# Reading a nanobody's interface with a blue copper domain protein

The binder covers a patch of strands, loops and short helical stretches on a blue (type 1) copper domain-containing protein from Sphingomonadales. This surface mixes charged, small polar and hydrophobic side chains. The binder is a 116-residue nanobody. All structures and binding effects described here are computed, with none measured in a laboratory.

Target sequence: MADAQVVEVELSNFDFTPSTIRLDADKAYALHIVNTASGGHDFTAPEFFAASRVAPEDVASVRDGQVELGGGQTATIHLVPSAGTFSLICTHTGHALLGMKGTIVVS

Starting binder: EVKLVESGGGLVQPGGSLRLSCAASGSISGFLLMGWYRQTPGKQRDLVADINFRGRIEYGDSVKGRFTISRDNTKNTVYLQMNSLKPEDTAVYYCYGVKNKDLEYWGQGTQVTVSS

Computed backbone of the complex, before any changes:
């Protein structure tokens, strides 16, 4: 039985939902990231992932602090975050300019 | 504190080529995304090309196959090679960079004019 709390994040055109992700420091999470759009999106937060202990089996999915998802794809990243406030953007062309930005608050 | 300065614009005949440079006053290794937009008077800015910190490149549909973006972290410079230029490519070209959700940078722009 998984003990990690699941946190859902939806990637869409052109939002993270929720746009503010609130986590408790030093608690285990399963970050479930879902791209519901037909085009590609990414979850880019290098400082957040660098401040987290990412499960070894999920490290390959978080390349340089980024999770890339094609249309309809999902990823689950198991991690234990450290306290802080972290920037989140999508680096796909124009998406951040259209508002695809978020904040991760770990307290 | 980081400034982006474009160069390489100018007047060129249809079918010609230009190479734009975007020199940063500091390191570009911290930028998550860099690229080029262009604008003609009275119109919205159009994507030309961008490259993210992991090397993923995207092009606007109207320039695909004719333009090539590259970045050289040792020179802190992003380049745009523009081939087979058309009058429709006439615009001010802006260099653009993003470090995080709160830090976005734009150059002053360089004029490209394609005309006989």
């Amino acid at each position: 039985m998984a003990d990690a709390q699941v946190v859902e994040v939806e990637l869409s055109n052109f939002d993270f939902t929720p746009s503010t992700i609130r986590l408790d420091a030093d608690k285990a999470y399963a970050l479930h990231i879902v791209n519901t759009a037909s085009g590609g999106h990414d979850f880019t937060a290098p400082e957040f992932f660098a401040a987290s202990r990412v499960a070894p089996e999920d490290v390959a999915s978080v390349r340089d602090g980024q999770v890339e998802l094609g249309g309809g794809q999902t990823a689950t990243i198991h991690l234990v975050p450290s306290a802080g406030t972290f920037s989140l953007i999508c680096t796909h062309t124009g998406h951040a300019l259209l508002g695809m930005k978020g904040t991760i608050v770990v307290s | 504190e980081v400034k982006l300065v474009e160069s390489g614009g100018g007047l060129v005949q249809p079918g010609g080529s230009l190479r734009l440079s975007c020199a940063a006053s500091g390191s570009i290794s911290g930028f998550l995304l860099m690229g080029w937009y262009r604008q003609t008077p009275g119109k919205q800015r159009d994507l030309v090309a961008d490259i993210n910190f992991r090397g993923r490149i995207e092009y606007g549909d109207s320039v695909k196959g004719r333009f090539t973006i590259s970045r050289d972290n040792t020179k802190n410079t992003v380049y745009l090679q523009m081939n087979s230029l058309k009058p429709e490519d006439t615009a001010v070209y802006y260099c653009y960079g993003v470090k995080n959700k709160d830090l976005e940078y734009w150059g002053q722009g360089t004029q490209v004019t394609v005309s006989s």

Numbering runs sequentially along each chain, with no antibody scheme. Every step edits the binder and is compared with the reference, the best design so far, which is initially the starting binder.

## Step 1

Judge the variant with L to P at position 33 and R to Y at position 54: does binding drop?

Prediction: Yes, it drops sharply. In the reference, CDR1's L33 only grazes target T91, while CDR2's R54 forms a salt bridge with target D64 and lies against Q66 and the like-charged R63. The variant cannot be placed reliably. Tyrosine gives up the charge and proline may distort the backbone, so either could be responsible.

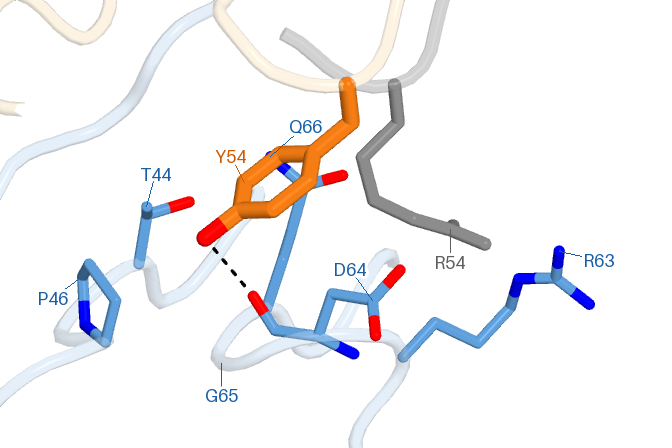
R to Y at position 54 near target R63, D64 and Q66, with the old side chain gray, the new one orange and target residues blue. Here and below, any dashes link polar atoms that lie close in one sampled model; the text goes by what most predictions agree on, which may be fewer bonds.

## Step 2

Do F to R at position 53 and K to Q at position 101 leave binding intact?

Prediction: No, they impair it severely. F53 in CDR2 rests on target T44, D64 and Q66. The binder's K101, in CDR3, hydrogen-bonds through the backbone to target S87 and K101, also contacting G102 and T103. No dependable pose emerges for the variant, and the edits' separate effects are unresolved.

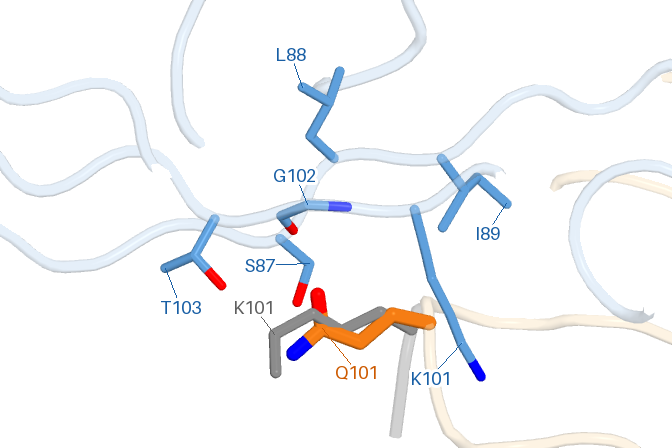
K to Q at position 101, beside target S87, K101, G102 and T103.

## Step 3

What do F to L at position 53 and Y to S at position 96 do to affinity?

Prediction: They lower it. Leucine removes the flat ring lying on target T44, D64 and Q66. The binder's Y96, at the base of CDR3, has no consistent target contact, though it might support the loop. The variant's placement is uncertain, and either edit could contribute.

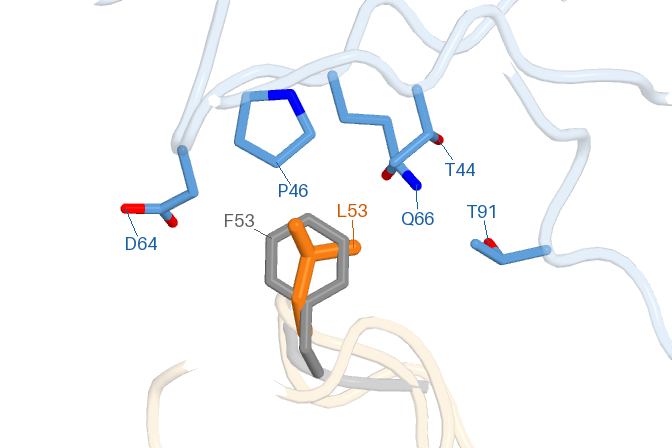
F to L at position 53, near target T44, D64 and Q66.

## Step 4

True or false: F to W at position 53 with R to L at position 54 would boost affinity.

Prediction: False; affinity goes far down. Tryptophan brings a larger ring to target T44, D64 and Q66, while leucine cannot form the salt bridge with D64. Crowding or lost charge could explain the result, but there is no trustworthy pose to check.

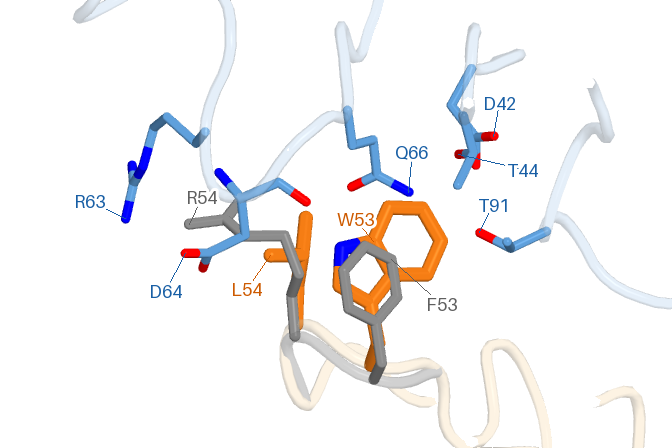
F to W at position 53 and R to L at position 54, laid onto the reference pose near target T44, R63, D64 and Q66.

## Step 5

With D to Q at position 50 and E to H at position 58, is binding tightened or loosened?

Prediction: Much loosened, by the look of it. Both original CDR2 residues touch target T93, and D50 hydrogen-bonds to it. The variant replaces these acids and finds no clear binding position. Their fit around the threonine may matter, though neither edit is tested alone.

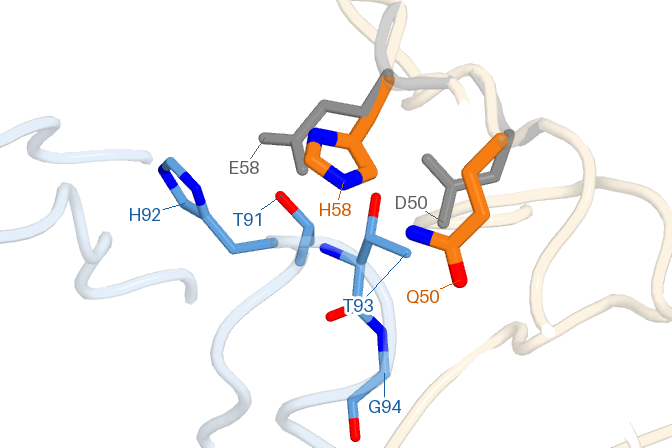
D to Q at position 50 and E to H at position 58, laid onto the reference pose near target H92, T93 and G94.

## Step 6

Is F to R at position 53, on its own, something I'd regret ordering?

Prediction: Probably; binding gets much worse. The ring's contacts with target T44, D64 and Q66 give way to an unsettled pose. Although D64 is acidic, a long, flexible cation seems a poor substitute for a compact ring. This edit suffices for a large loss, so step 2 says little about binder position 101.

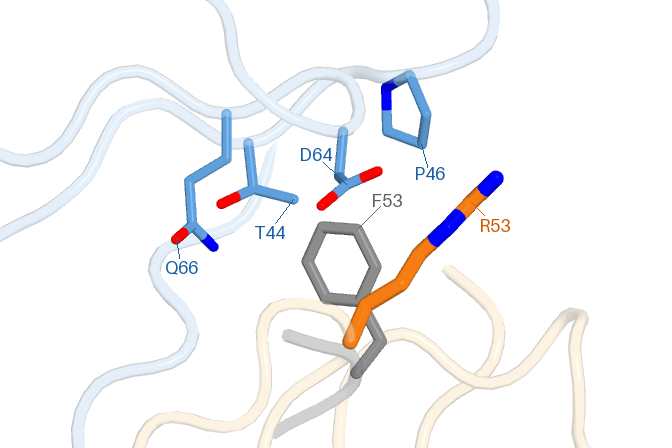
F to R at position 53, near target T44, P46, D64 and Q66.

## Step 7

Judge the variant with N to A at position 100: does binding drop?

Prediction: Yes, steeply. N100 in CDR3 sits against target S87, and with alanine the complex is no longer modelled convincingly. That modest contact hardly explains such a loss. Asparagine may also help shape the loop that presents the binder's K101.

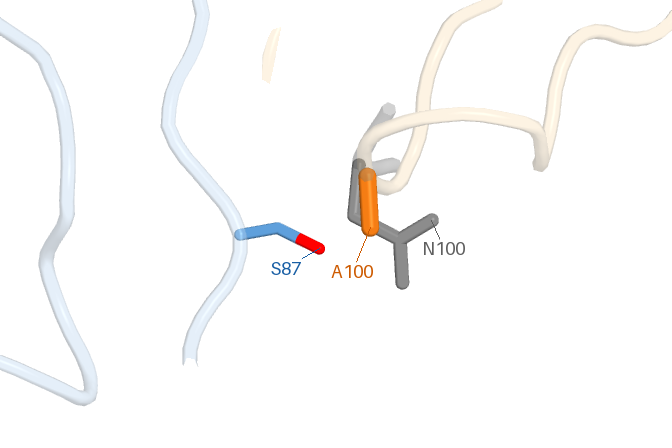
N to A at position 100, beside target S87.

## Step 8

Does Y to F at position 96 leave binding intact?

Prediction: No, it impairs binding. Only a hydroxyl is removed, from a residue lacking a persistent target contact, yet the pose becomes uncertain. The contacts do not explain this; a role within the binder is possible.

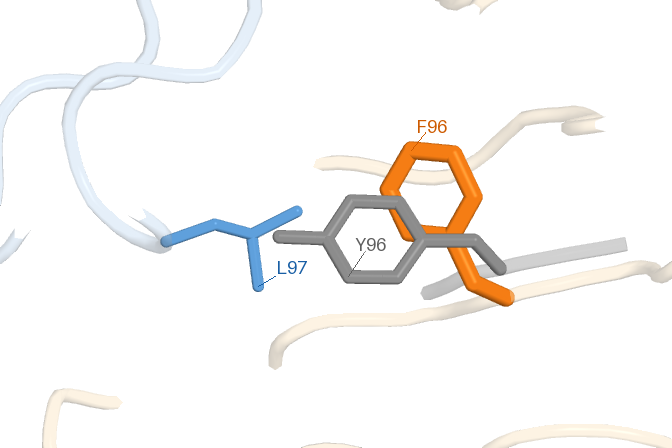
Y to F at position 96, near target L97.

## Step 9

Tell me what R to I at position 54 and Y to Q at position 96 do to affinity.

Prediction: They lower it greatly. Isoleucine cannot pair with target D64 as R54 does, and glutamine removes the ring at the base of CDR3. No reliable complex results. Both positions have featured in earlier losses, and the blame cannot be divided.

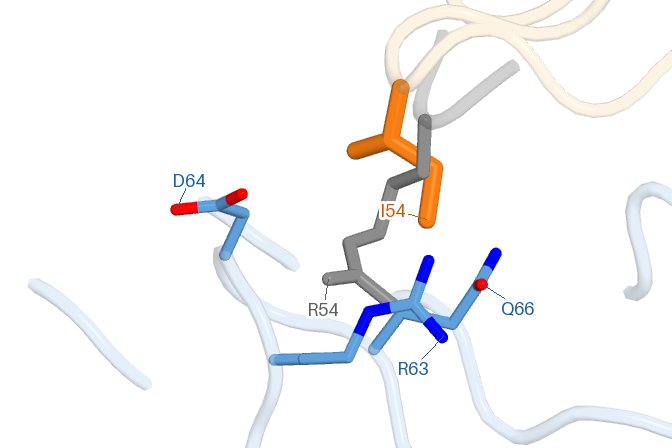
R to I at position 54, near target R63, D64 and Q66.

## Step 10

True or false: D to Y at position 50 with K to S at position 101 would boost affinity.

Prediction: False; affinity falls a long way. Tyrosine adds bulk where D50 hydrogen-bonds to target T93. Serine keeps a backbone able to bond but lacks lysine's reach along target K101, G102 and T103. With the variant's position unresolved, either explanation remains possible.

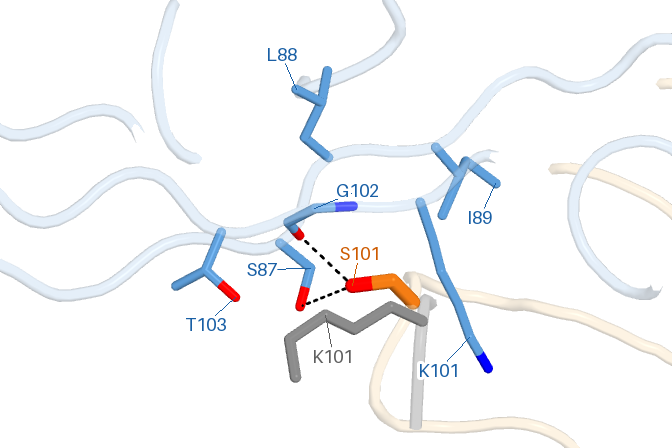
K to S at position 101, near target S87, K101, G102 and T103.

## Step 11

With N to S at position 100, is binding tightened or loosened?

Prediction: Loosened, it seems. The contact with target S87 cannot be confirmed, since the variant has no secure placement. The loss is smaller than with alanine, suggesting that a small polar group replaces part of what asparagine provides.

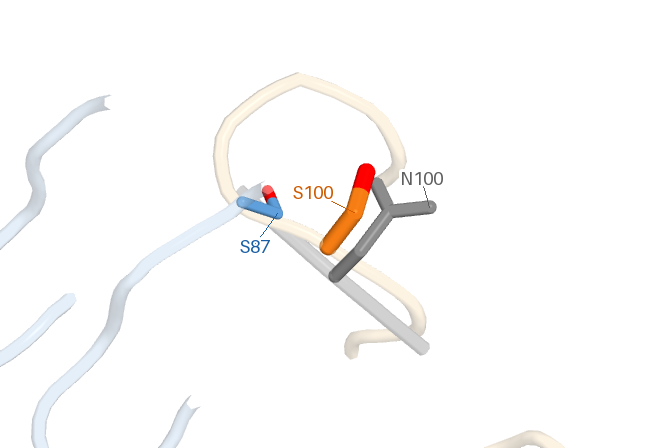
N to S at position 100, beside target S87.

## Step 12

Would I regret ordering F to H at position 53?

Prediction: No, it improves binding. Phenylalanine lies on target T44, D64 and Q66. Histidine keeps the Q66 contact, no longer rests on T44, and hydrogen-bonds to the backbone of D64. A compact ring with a polar nitrogen appears to suit this polar spot, a combination that arginine, leucine and the larger tryptophan lack. This variant becomes the reference.

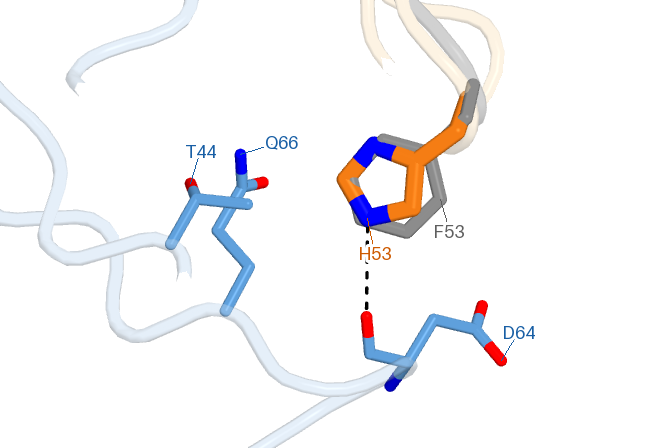
F to H at position 53, with target T44, D64 and Q66.

## Step 13

Judge the variant with L to G at position 33: does binding drop?

Prediction: Yes, heavily. L33 just brushes target T91, yet glycine leaves the binder without a credible pose. So light a contact explains little. Leucine may instead brace CDR1, a role that neither glycine nor the proline of step 1 would fill well.

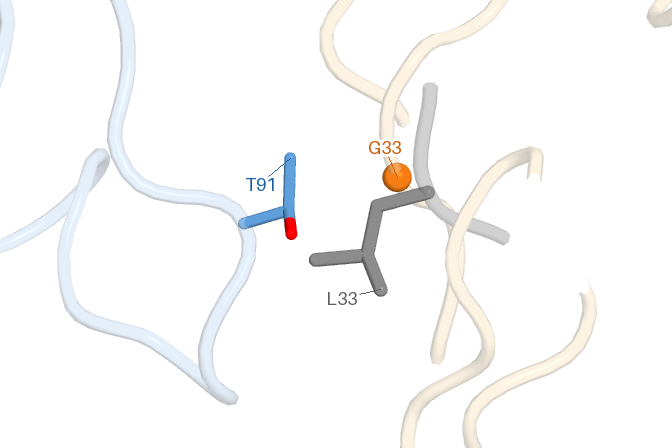
L to G at position 33, near target T91.

## Step 14

Does N to Y at position 100 leave binding intact?

Prediction: No, it impairs binding badly. A large ring replaces the amide beside target S87, and the model cannot settle on a complex. Smaller and larger replacements both lose ground, which suggests that asparagine's particular shape and polarity matter.

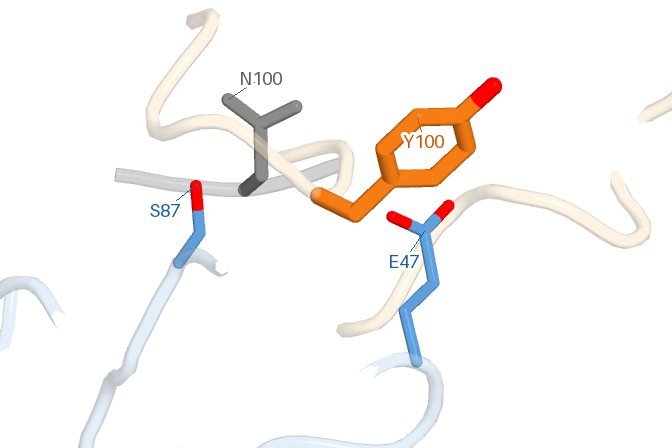
N to Y at position 100, near target E47 and S87.

## Step 15

What does L to T at position 32 do to affinity?

Prediction: It lowers it substantially. In the current reference, CDR1's L32 nestles against target T44, P46 and I89. The threonine variant has no well-defined pose. Being shorter and more polar, threonine probably covers this largely hydrophobic patch poorly.

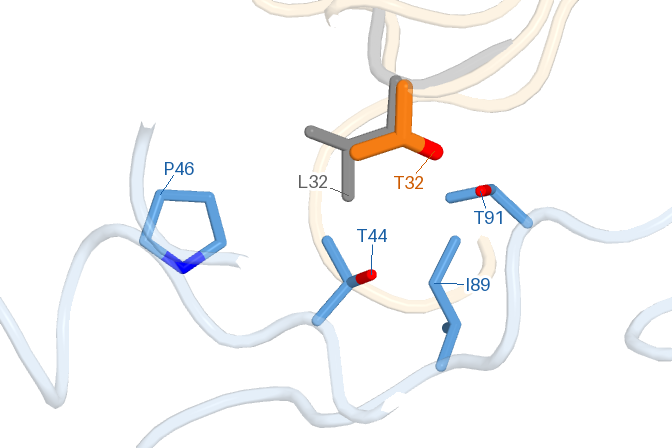
L to T at position 32, laid onto the reference pose near target T44, P46 and I89.

## Step 16

True or false: L to I at position 33 with V to L at position 98 would boost affinity.

Prediction: True, affinity goes up. L33 and CDR3's V98 only skim target T91 and I89, respectively, whereas I33 and L98 sit firmly against them. The binder's N52 also gains packing against T91. Reshaped hydrophobic side chains seem to close small gaps, although neither edit can be credited alone. Both join H53 in the new reference.

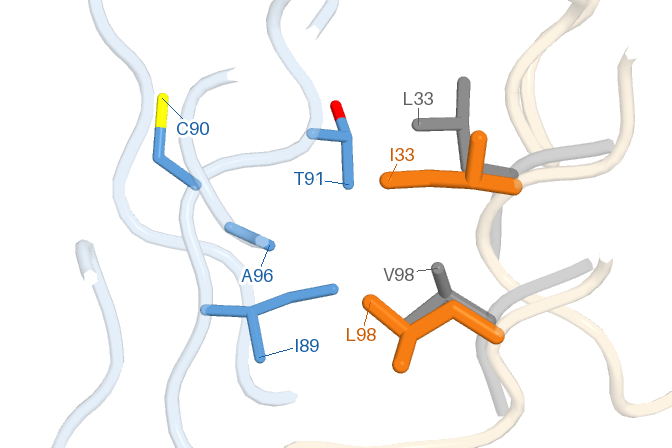
L to I at position 33 and V to L at position 98, near target I89 and T91.

## Step 17

With R to W at position 54, is binding tightened or loosened?

Prediction: Considerably loosened, by the look of it. Tryptophan contacts target T44, D64 and Q66 and hydrogen-bonds to the backbone of R63. It removes the like-charge pairing with R63, but also the salt bridge with D64. Elsewhere, H53 loses its hydrogen bond to target D64, L32 leaves target T44, and N52 stops packing against target T91. Every variant lacking R54 fares much worse, consistent with the salt bridge outweighing any repulsion.

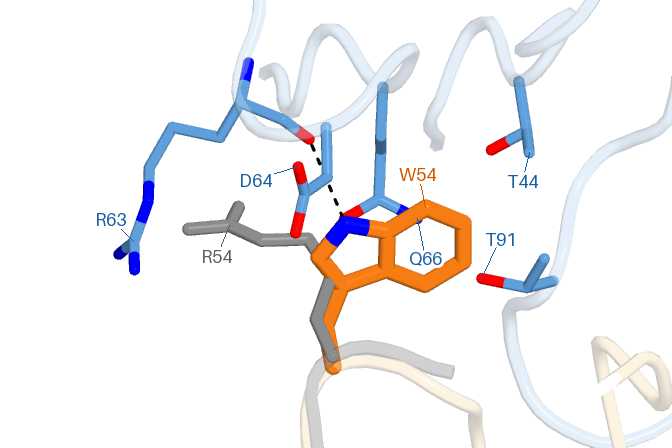
R to W at position 54, with target T44, R63, D64 and Q66.

## Step 18

Are D to S at position 50 and R to K at position 56 edits I'd regret ordering?

Prediction: Probably; binding gets far worse. S50 keeps the hydrogen bond to target T93 but loses the packing. CDR2's R56 forms salt bridges with target D42 and E68, hydrogen-bonds to T91 and rests on H92; K56 retains only the E68 bridge. New hydrogen bonds from R54 to target Q66 and from E58 to target T93 do not compensate. Lysine probably cannot match arginine's broad bonding group, though serine may share the blame.

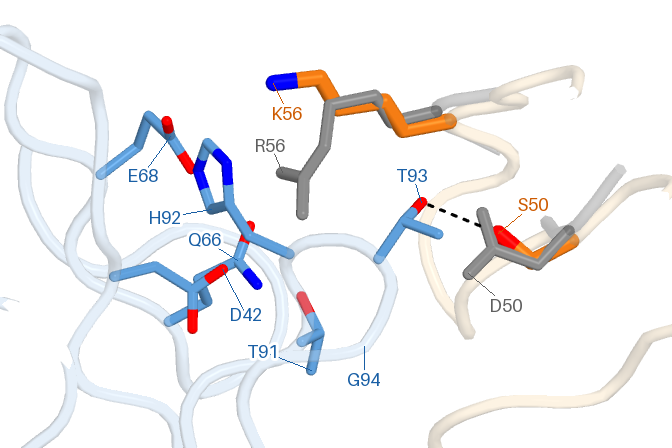
D to S at position 50 and R to K at position 56, near target D42, E68, T91, H92 and T93.

## The best design

The best design comes from step 16 and carries F to H at position 53, L to I at position 33 and V to L at position 98. It is predicted to bind far better than the starting binder, with moderate confidence in the modelled interface.

Final binder: EVKLVESGGGLVQPGGSLRLSCAASGSISGFLIMGWYRQTPGKQRDLVADINHRGRIEYGDSVKGRFTISRDNTKNTVYLQMNSLKPEDTAVYYCYGLKNKDLEYWGQGTQVTVSS

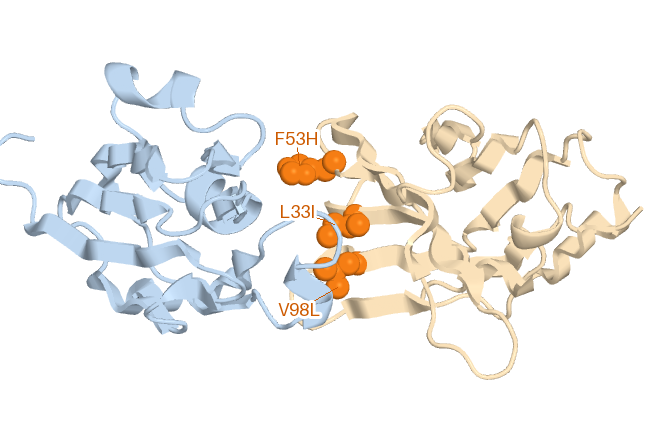
The final complex, with the target pale blue, the binder pale orange and side chains that differ from the start as orange spheres.

## What this target wants

On the target's polar side, the predictions favor a compact, hydrogen-bonding ring at binder position 53 and arginine at 54, both engaging D64. They also favor keeping R56 between target D42 and E68, and D50 and E58 at target T93, although these residues are only edited in pairs.

Around target P46, I89 and T91, they favor well-fitted aliphatic side chains: L32, and I33 with L98. In CDR3, they favor N100 beside target S87 and Y96, which touches target L97 in the final model. The binder's K101 makes extensive contacts but is never edited alone. Untested support comes from Y37 and W106 on target L97, L47 on target T93, and E104's salt bridge with target K101.

The predictions argue against trading R54 for a hydrophobic or aromatic residue, putting arginine at 53, cutting back the side chains at 32 or 33, and replacing N100 or Y96, however light their contacts look.